# Side-chain substitutions in a nanobody against *Vibrio* Na(+)-translocating NADH-quinone reductase subunit B

Target sequence, possibly a single domain of the subunit: MELQIESLEGGIYLAYSVDGEDRMLLRDRKHDPLKFQSLCQAKEHFKDENYHSACLVHLSAYDEMCGENIAAGIPLKTELQWF

Starting nanobody: EVQLVESGGGLVQAGGSLRLFCAASGFTVSDYAMAWLRQAPGKRREWVADILPDGTTAYADSVKDRFTISRDNAKNTVSLQMNSLKPEDTAIYFCARGYVSPNTGTIIIEGSAGYWGQGTQVTVSS

The predicted pose of the binder on its target:
């Protein structure tokens, strides 16, 4: 199972578990989505979990590099050396 | 061997009710998080409801107050009572196993063909 951290606008990160084509938003026991304010915070949360790999997904990273003229975002995936 | 078999799907008119069942084998349902998921044509599979080992339940906003998840530990089954059905509820419904991580309290759904049933079709006509 792969861990995927998704960077959103406003400096918020969400976490997903990915198994093949199934991508599931991770939630706490209260069923609230896990939200992190930094990659460091997310790494600390998952450091003892049994994921095979982790990656960071930036849906709007191209817009930040080139301004606001992107018609369709292409996700950027960056491997994270957490595991 | 872990197996999940869904049943109870069918064709129903809008406003109607339907009860789905998930028969589990190879594990005890009360020891795990158990979930219902659904997949409408052309869409990703989405979470509908789950029940945690301690009995805590939760529902997606779109089905809240209309659907009720429950489990029968003696029969090792999980069920989904669906009331006030809408055409938007048309989908294949899957039962899935998960757990609550003891380290972080994170709910993990064990997604794969091995931990999901074959699904049961629910079709709601207008």
């Amino acid at each position: 199972m792969e861990l995927q951290i998704e960077s959103l606008e406003g400096g918020i990160y969400l976490a997903y578990s990915v198994d093949g084509e199934d991508r599931m938003l991770l939630r706490d026991r209260k069923h609230d989505p896990l939200k992190f304010q930094s990659l460091c915070q997310a790494k600390e949360h998952f450091k003892d979990e049994n994921y095979h790999s982790a990656c960071l997904v930036h849906l709007s990273a191209y817009d930040e590099m080139c301004g606001e003229n992107i018609a369709a975002g292409i996700p950027l995936k960056t491997e994270l050396q957490w595991f | 061997e872990v197996q999940l078999v869904e049943s109870g799907g069918g064709l129903v008119q809008a406003g109607g009710s339907l009860r789905l069942f998930c028969a589990a084998s190879g594990f005890t349902v009360s020891d795990y998080a158990m979930a219902w998921l659904r997949q409408a044509p052309g869409k990703r599979r989405e979470w509908v409801a789950d029940i945690l080992p301690d009995g805590t339940t939760a529902y997606a906003d779109s089905v809240k107050d209309r659907f009720t998840i429950s489990r029968d530990n003696a029969k090792n089954t999980v069920s989904l009572q669906m009331n006030s059905l809408k055409p938007e509820d048309t989908a294949i419904y899957f039962c899935a196993r998960g757990y609550v991580s003891p380290n972080t309290g994170t709910i993990i759904i064990e997604g794969s063909a091995g931990y999901w049933g074959q699904g049961t079709q629910v079709t709601v006509s207008s």

Numbering runs sequentially along each chain, not by an antibody scheme, and residues belong to the nanobody unless marked as the target's. Every structure was modelled, and every effect on binding comes from a computed interface score rather than an experiment.

The site centred on a target loop spanning Leu26 to Leu34. In CDR3, Gly105 and Ile107 made backbone hydrogen bonds with target Arg29 and Arg27, respectively, while neighbouring residues reached target His45 and Glu49. CDR2 and framework Trp47 gathered around target His31, and other framework residues met target Asp22 and Met24.

Each variant was built on the template, meaning the best design so far, initially the starting nanobody.

## Serine 112 to histidine

Ser112, in CDR3, only grazed target Asp19. The variant was level with the template by the score and was not kept. Histidine lay against target Asp19 and formed a backbone hydrogen bond to it, apparently for little net gain.

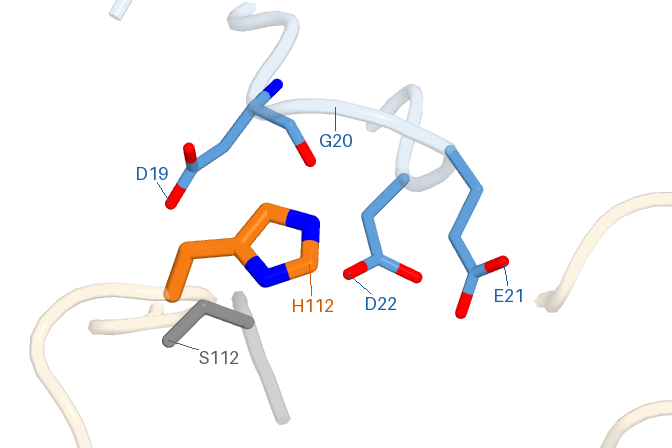
Serine 112 (gray) to histidine (orange), with target Asp19 to Asp22 in blue. Throughout, dashed lines are the polar contacts of just the one model drawn; the text follows the consensus of the predictions, so the two can differ.

## Alanine 58 to glycine and threonine 104 to lysine

Ala58 in CDR2 rested on target His31. Thr104 in CDR3 touched target His45 and Glu49, hydrogen bonding to the latter. Superior by the score, this variant became the template.

Gly58 scarcely reached target His31, Lys104 retained only the packing with target His45, and Ser101 lost its hydrogen bond to target Glu49. These losses do not explain the improvement, and neither substitution can be credited alone.

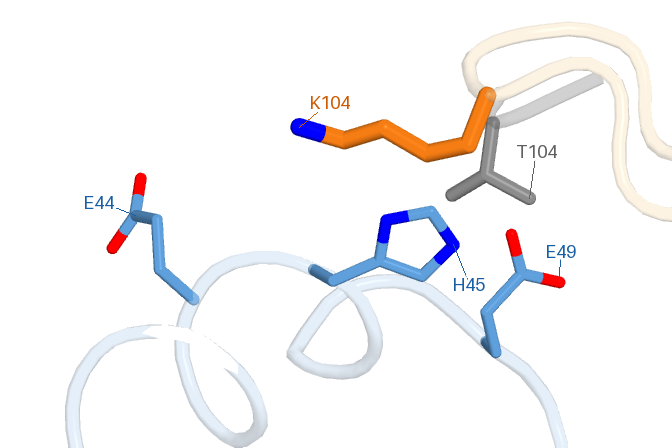
Threonine 104 to lysine, beside target Glu44, His45 and Glu49.

## Glycine 105 to aspartate and glutamate 110 to serine

Gly105 bonded to the backbone of target Arg29, while Glu110, also in CDR3, had no lasting contact. The pair proved inferior and was dropped.

Asp105 kept the backbone bond and added packing and a salt bridge with target Arg29; Ser110 remained unengaged. Losing glycine's flexibility, or the glutamate, may have cost more than the new contacts returned.

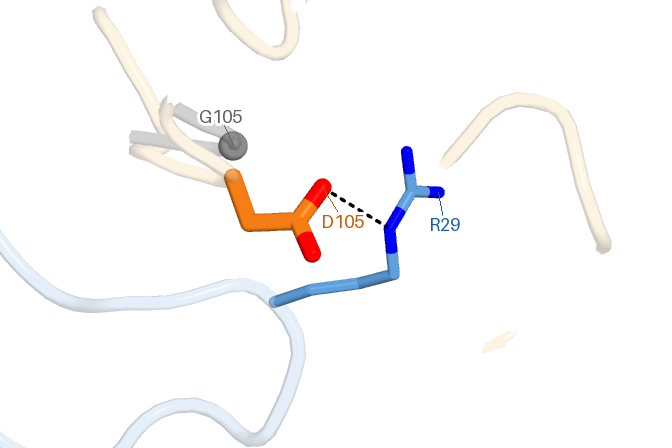
Glycine 105 to aspartate, with target Arg29.

## Serine 101 to asparagine and threonine 106 to valine

In CDR3, Ser101 brushed target Arg29 and Glu49. Thr106 lay against target Leu26 and Leu34 and hydrogen bonded to target His45. By the score the variant was inferior, so the template stood.

Asn101 gained a hydrogen bond to target Glu49. Valine, shaped like threonine but lacking its hydroxyl, kept the leucine contacts without a polar bond, a plausible source of the decline.

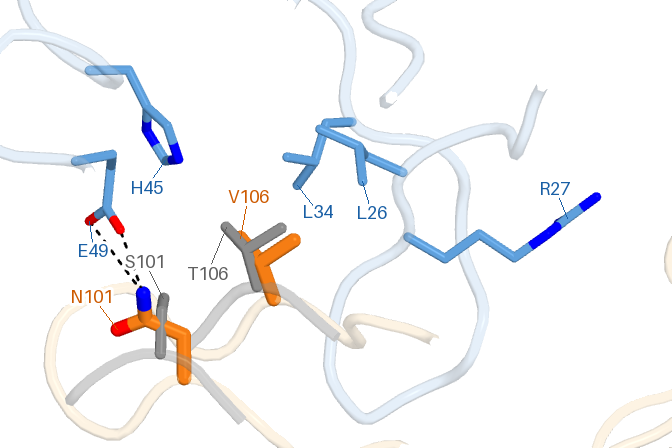
Threonine 106 to valine and serine 101 to asparagine, near target Leu26, Leu34, His45 and Glu49.

## Glycine 58 to tyrosine and threonine 106 to isoleucine

Gly58 sat at the edge of target His31, and Thr106 spanned the target's two leucines and His45. This variant was far inferior and was discarded.

No reliable binding arrangement emerged, so its contacts could not be read. Tyrosine may have crowded target His31, and isoleucine lacks a hydrogen-bonding side chain.

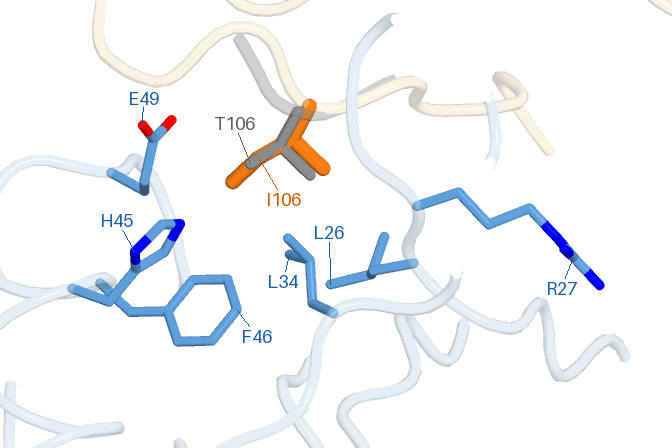
Threonine 106 to isoleucine, among target Leu26, Leu34, His45 and Phe46.

## Threonine 56 to asparagine and isoleucine 108 to leucine

Thr56 in CDR2 skimmed target Arg29 and His31, and Ile108 in CDR3 leaned on target Met1. The score hardly moved, and the template was retained.

Asn56 stayed peripheral, while Leu108 exchanged its contact for glancing ones with target Leu26, Glu49 and Tyr51. Both positions seemed tolerant of modest changes.

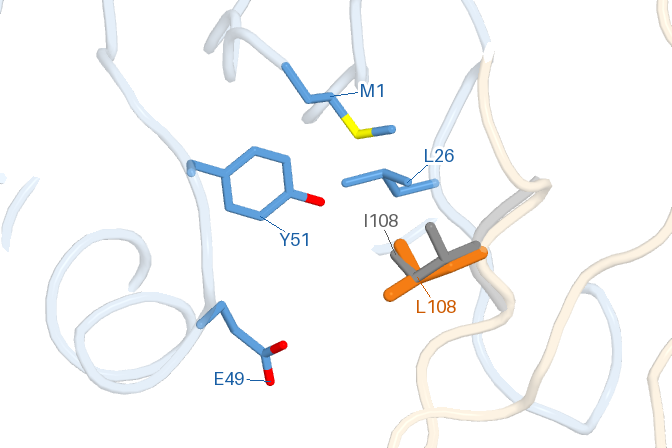
Isoleucine 108 to leucine, with target Met1, Leu26, Glu49 and Tyr51.

## Glycine 105 to serine

Gly105, the backbone partner of target Arg29, was here changed alone. Serine was inferior by the score and was not adopted.

The backbone bond survived, serine touched target Arg29, and Asp54 gained a salt bridge to that arginine. Since even a small side chain was penalised despite added contacts, the loop may need a backbone shape that glycine adopts most easily.

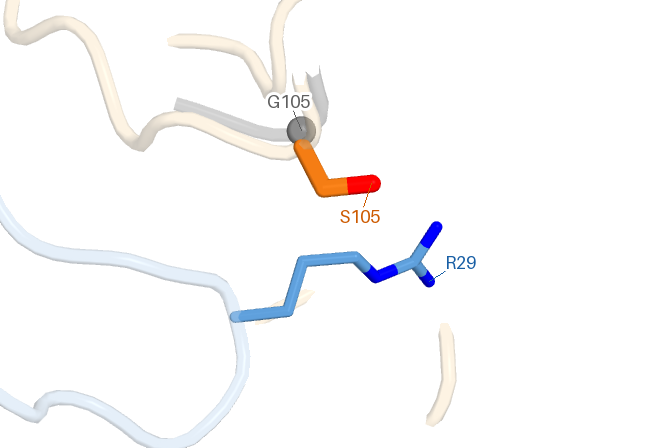
Glycine 105 to serine, beside target Arg29.

## Lysine 104 to proline and glycine 105 to isoleucine

Lys104 rested on target His45, next to the bond between Gly105 and target Arg29. The result was far inferior to the template, which stayed.

The nanobody could not be placed with confidence. Proline and branched isoleucine both restrict the backbone, so either might have distorted CDR3.

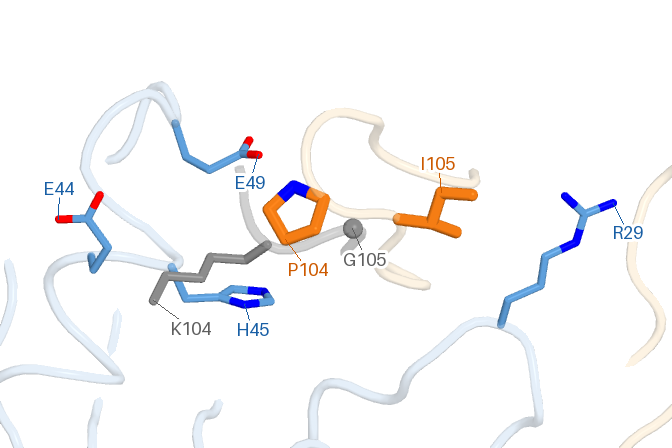
Glycine 105 to isoleucine and lysine 104 to proline, near target Arg29, His45 and Glu49.

## Aspartate 50 to arginine and serine 101 to glycine

Asp50 in CDR2 hydrogen bonded to target His31, whereas Ser101 made only faint contacts. The score ranked this variant far inferior, and it was set aside.

Its modelled complex was too uncertain to interpret. Arginine replaced a short, negative hydrogen-bond acceptor with a long, positive group, probably a poor match for a target loop already bearing arginines.

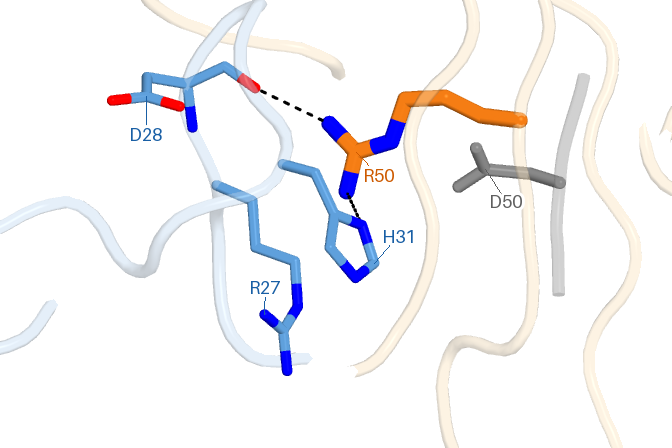
Aspartate 50 to arginine, with target Arg27, Asp28 and His31.

## Aspartate 50 to proline and serine 101 to histidine

Asp50 again started out bonded to target His31, with Ser101 just reaching target Arg29 and Glu49. This pair, too, was far inferior and went no further.

There was no dependable pose. Proline cannot supply aspartate's side-chain hydrogen bond, though the bulkier histidine could also have contributed.

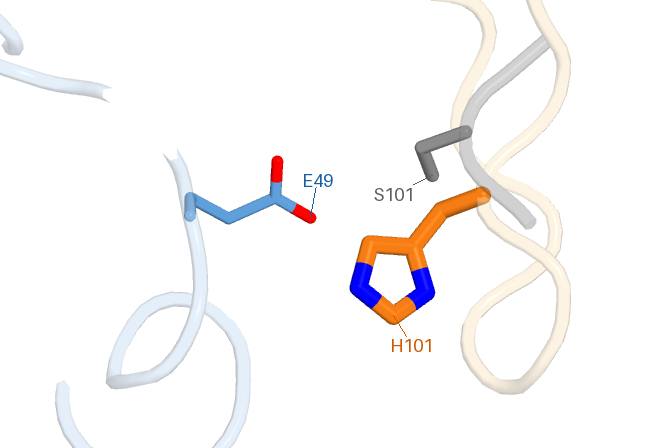
Serine 101 to histidine, beside target Glu49.

## Threonine 106 to glutamine and tyrosine 115 to leucine

Thr106 contacted target Leu26, Leu34 and His45, and Tyr115, at the end of CDR3, grazed target Asp22. Being inferior by the score, the variant left the template unchanged.

Gln106 still hydrogen bonded to target His45 and touched target Leu34, but lost target Leu26. Leu115 had no stable partner. Together with the valine variant, this suggested that position 106 needs both nonpolar packing and polar bonding, although neither variant isolated it.

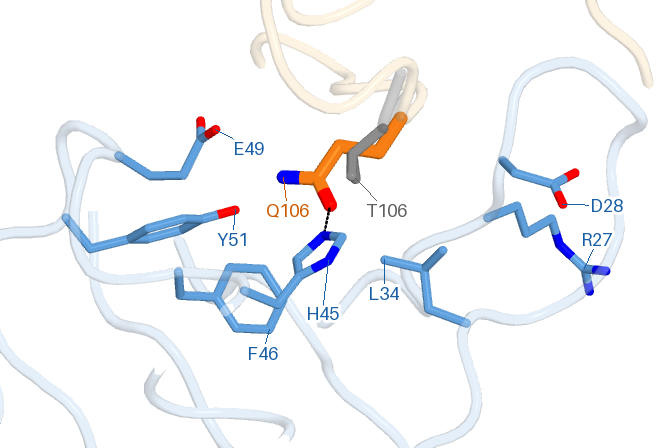
Threonine 106 to glutamine, among target Leu34, His45, Phe46 and Tyr51.

## Proline 53 to aspartate

Pro53 in CDR2 had no persistent contact with the target. Aspartate was equivalent by the score and was not carried forward.

Both Asp53 and Asp54 formed salt bridges with target Arg29. Exposed charge pairs often barely repay the cost of shedding water, which may have applied here.

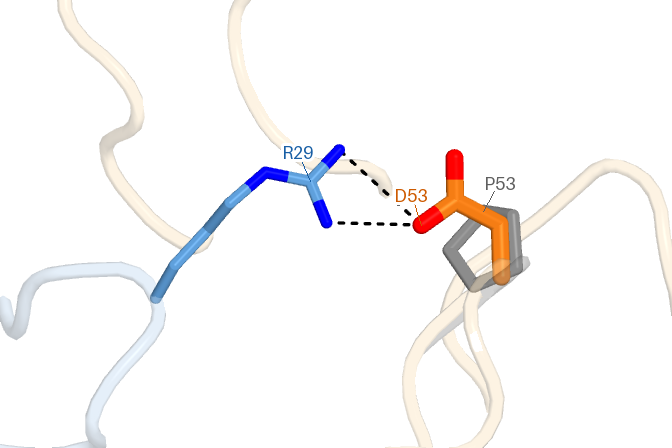
Proline 53 to aspartate, with target Arg29.

## Glycine 105 to arginine and isoleucine 107 to threonine

Both original residues bonded to the target loop's backbone, and Ile107 also lay against target Asp28 and His31. Their replacement gave a far inferior variant, which was rejected.

The model offered no trustworthy placement. Arginine may have strained the loop or repelled target Arg29, while threonine offered less nonpolar surface than isoleucine.

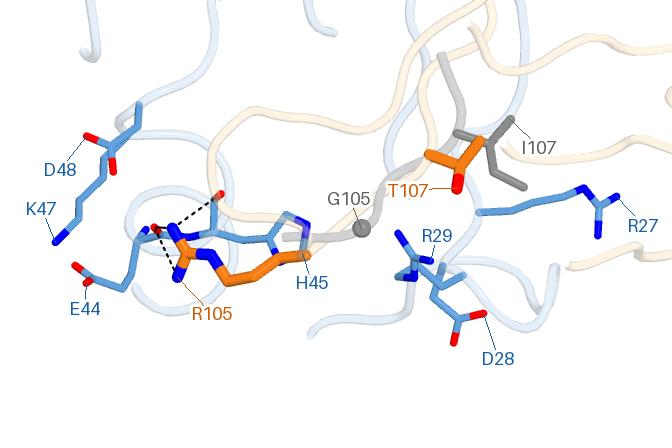
Isoleucine 107 to threonine and glycine 105 to arginine, near target Arg27, Asp28, Arg29 and His45.

## Isoleucine 107 to tyrosine and glycine 111 to lysine

Ile107 ran alongside target Arg27, Asp28 and His31, and Gly111 in CDR3 lightly touched target Asp19. By the score, the combination was far inferior, and the template held.

Its binding geometry was unresolved. An aromatic ring at position 107 may be too large where the two backbones pair.

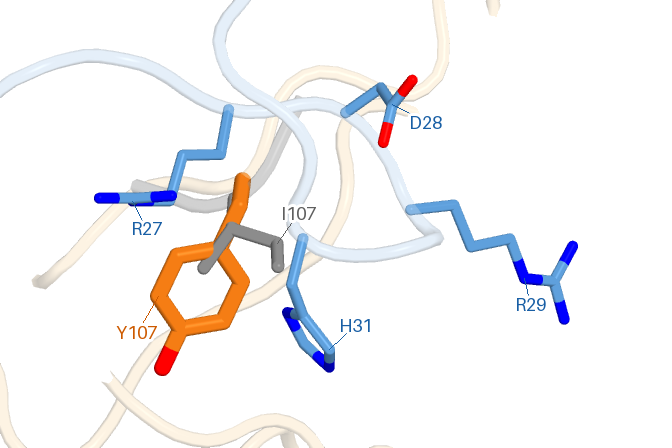
Isoleucine 107 to tyrosine, with target Arg27, Asp28, Arg29 and His31.

## Threonine 106 to tyrosine and glycine 111 to lysine

Thr106 sat on target Leu26 and Leu34 and bonded to target His45, while Gly111 barely reached target Asp19. This variant was superior by the score and took over as the template.

Tyr106 kept both leucine contacts and spread across target His45, Phe46, Glu49 and Tyr51, now hydrogen bonding to the last two. Its ring and hydroxyl plausibly suited this partly nonpolar, partly polar patch. Lys111 lay against target Asp19 and formed a salt bridge with target Asp22, so the credit cannot be divided. Its acceptance here pointed to Tyr107 as the preceding variant's likely problem.

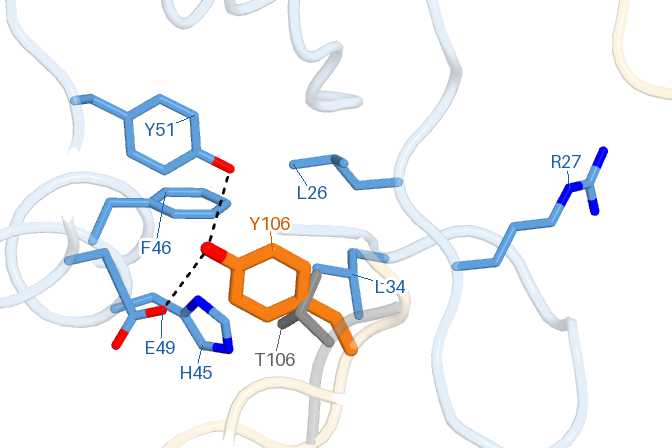
Threonine 106 to tyrosine, among target Leu26, Leu34, His45, Phe46, Glu49 and Tyr51.

## Lysine 104 to arginine and glycine 105 to tyrosine

Lys104 now touched target His45 and Glu49, and Gly105 still bonded to target Arg29. The variant came out far inferior and was abandoned.

No convincing complex was predicted. Because arginine preserves lysine's charge, and even serine had been unfavourable at position 105, the tyrosine was the likelier cause.

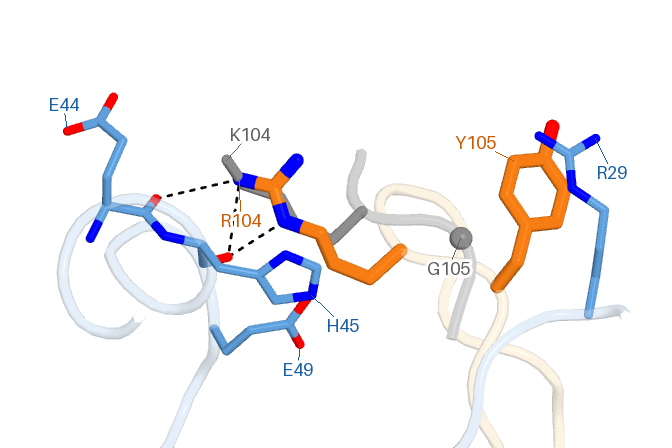
Glycine 105 to tyrosine and lysine 104 to arginine, near target Arg29, His45 and Glu49.

## Aspartate 50 to threonine and isoleucine 107 to glycine

Asp50 and Ile107 both contacted target His31, and Ile107 also engaged target Arg27 and Asp28. Far inferior by the score, this pair did not replace the template.

Its pose was uncertain, but removing the carboxylate and the hydrophobic side chain together probably left target His31 poorly supported.

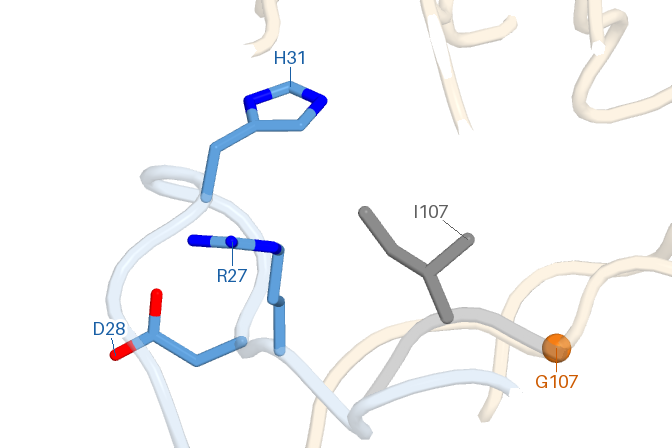
Isoleucine 107 to glycine, overlaid on the template's pose, with target Arg27, Asp28 and His31.

## Lysine 111 to leucine

Lys111 touched target Asp19 and paired its charge with target Asp22. Leucine was superior by the score and entered the template.

It gave up the salt bridge but nestled against target Asp19, Asp22 and Met24. Despite the nearby acids, nonpolar contact reaching the methionine apparently mattered more than complementary charge.

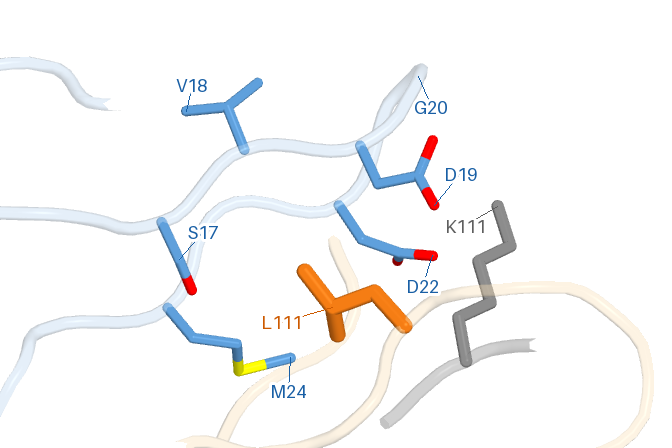
Lysine 111 to leucine, with target Ser17, Asp19, Asp22 and Met24.

## The resulting design and the target's preferences

The best design carried alanine 58 to glycine, threonine 104 to lysine, threonine 106 to tyrosine and glycine 111 to leucine. It was far superior to the start by the score, and its interface was predicted with moderate confidence.

Final nanobody: EVQLVESGGGLVQAGGSLRLFCAASGFTVSDYAMAWLRQAPGKRREWVADILPDGTTGYADSVKDRFTISRDNAKNTVSLQMNSLKPEDTAIYFCARGYVSPNKGYIIIELSAGYWGQGTQVTVSS

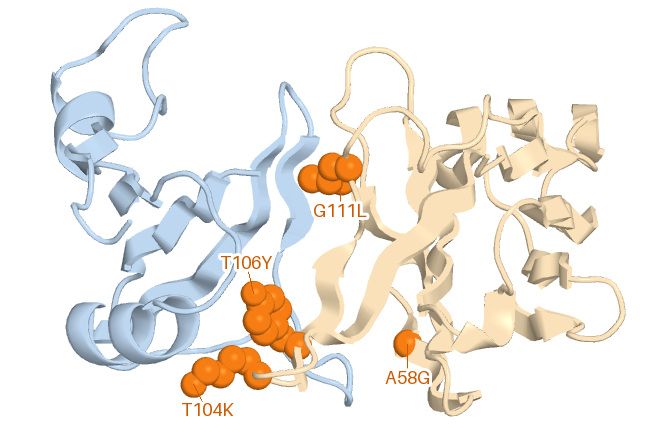
The final complex, with the target pale blue, the nanobody pale orange and side chains differing from the start as orange spheres.

The predictions favoured preserving the grip on the target's central loop: a short hydrogen-bond acceptor, Asp50, facing target His31; glycine at position 105; and aliphatic Ile107, with its backbone paired to target Arg27. Trp47 and Leu52 supported that loop, and Leu37 and Arg45 met target Met24 and Asp22, though these nanobody positions were never varied.

On either side, the predictions favoured broader packing: tyrosine at position 106, combining an aromatic face with hydrogen bonds to target Glu49 and Tyr51, and leucine at position 111, reaching target Met24.

They argued against adding a side chain at position 105 and, on the evidence of paired substitutions only, against replacing Asp50 or Ile107. Extra salt bridges to target Arg29 brought no predicted gain in binding, so fit and backbone freedom appeared to be better guides than charge pairing alone.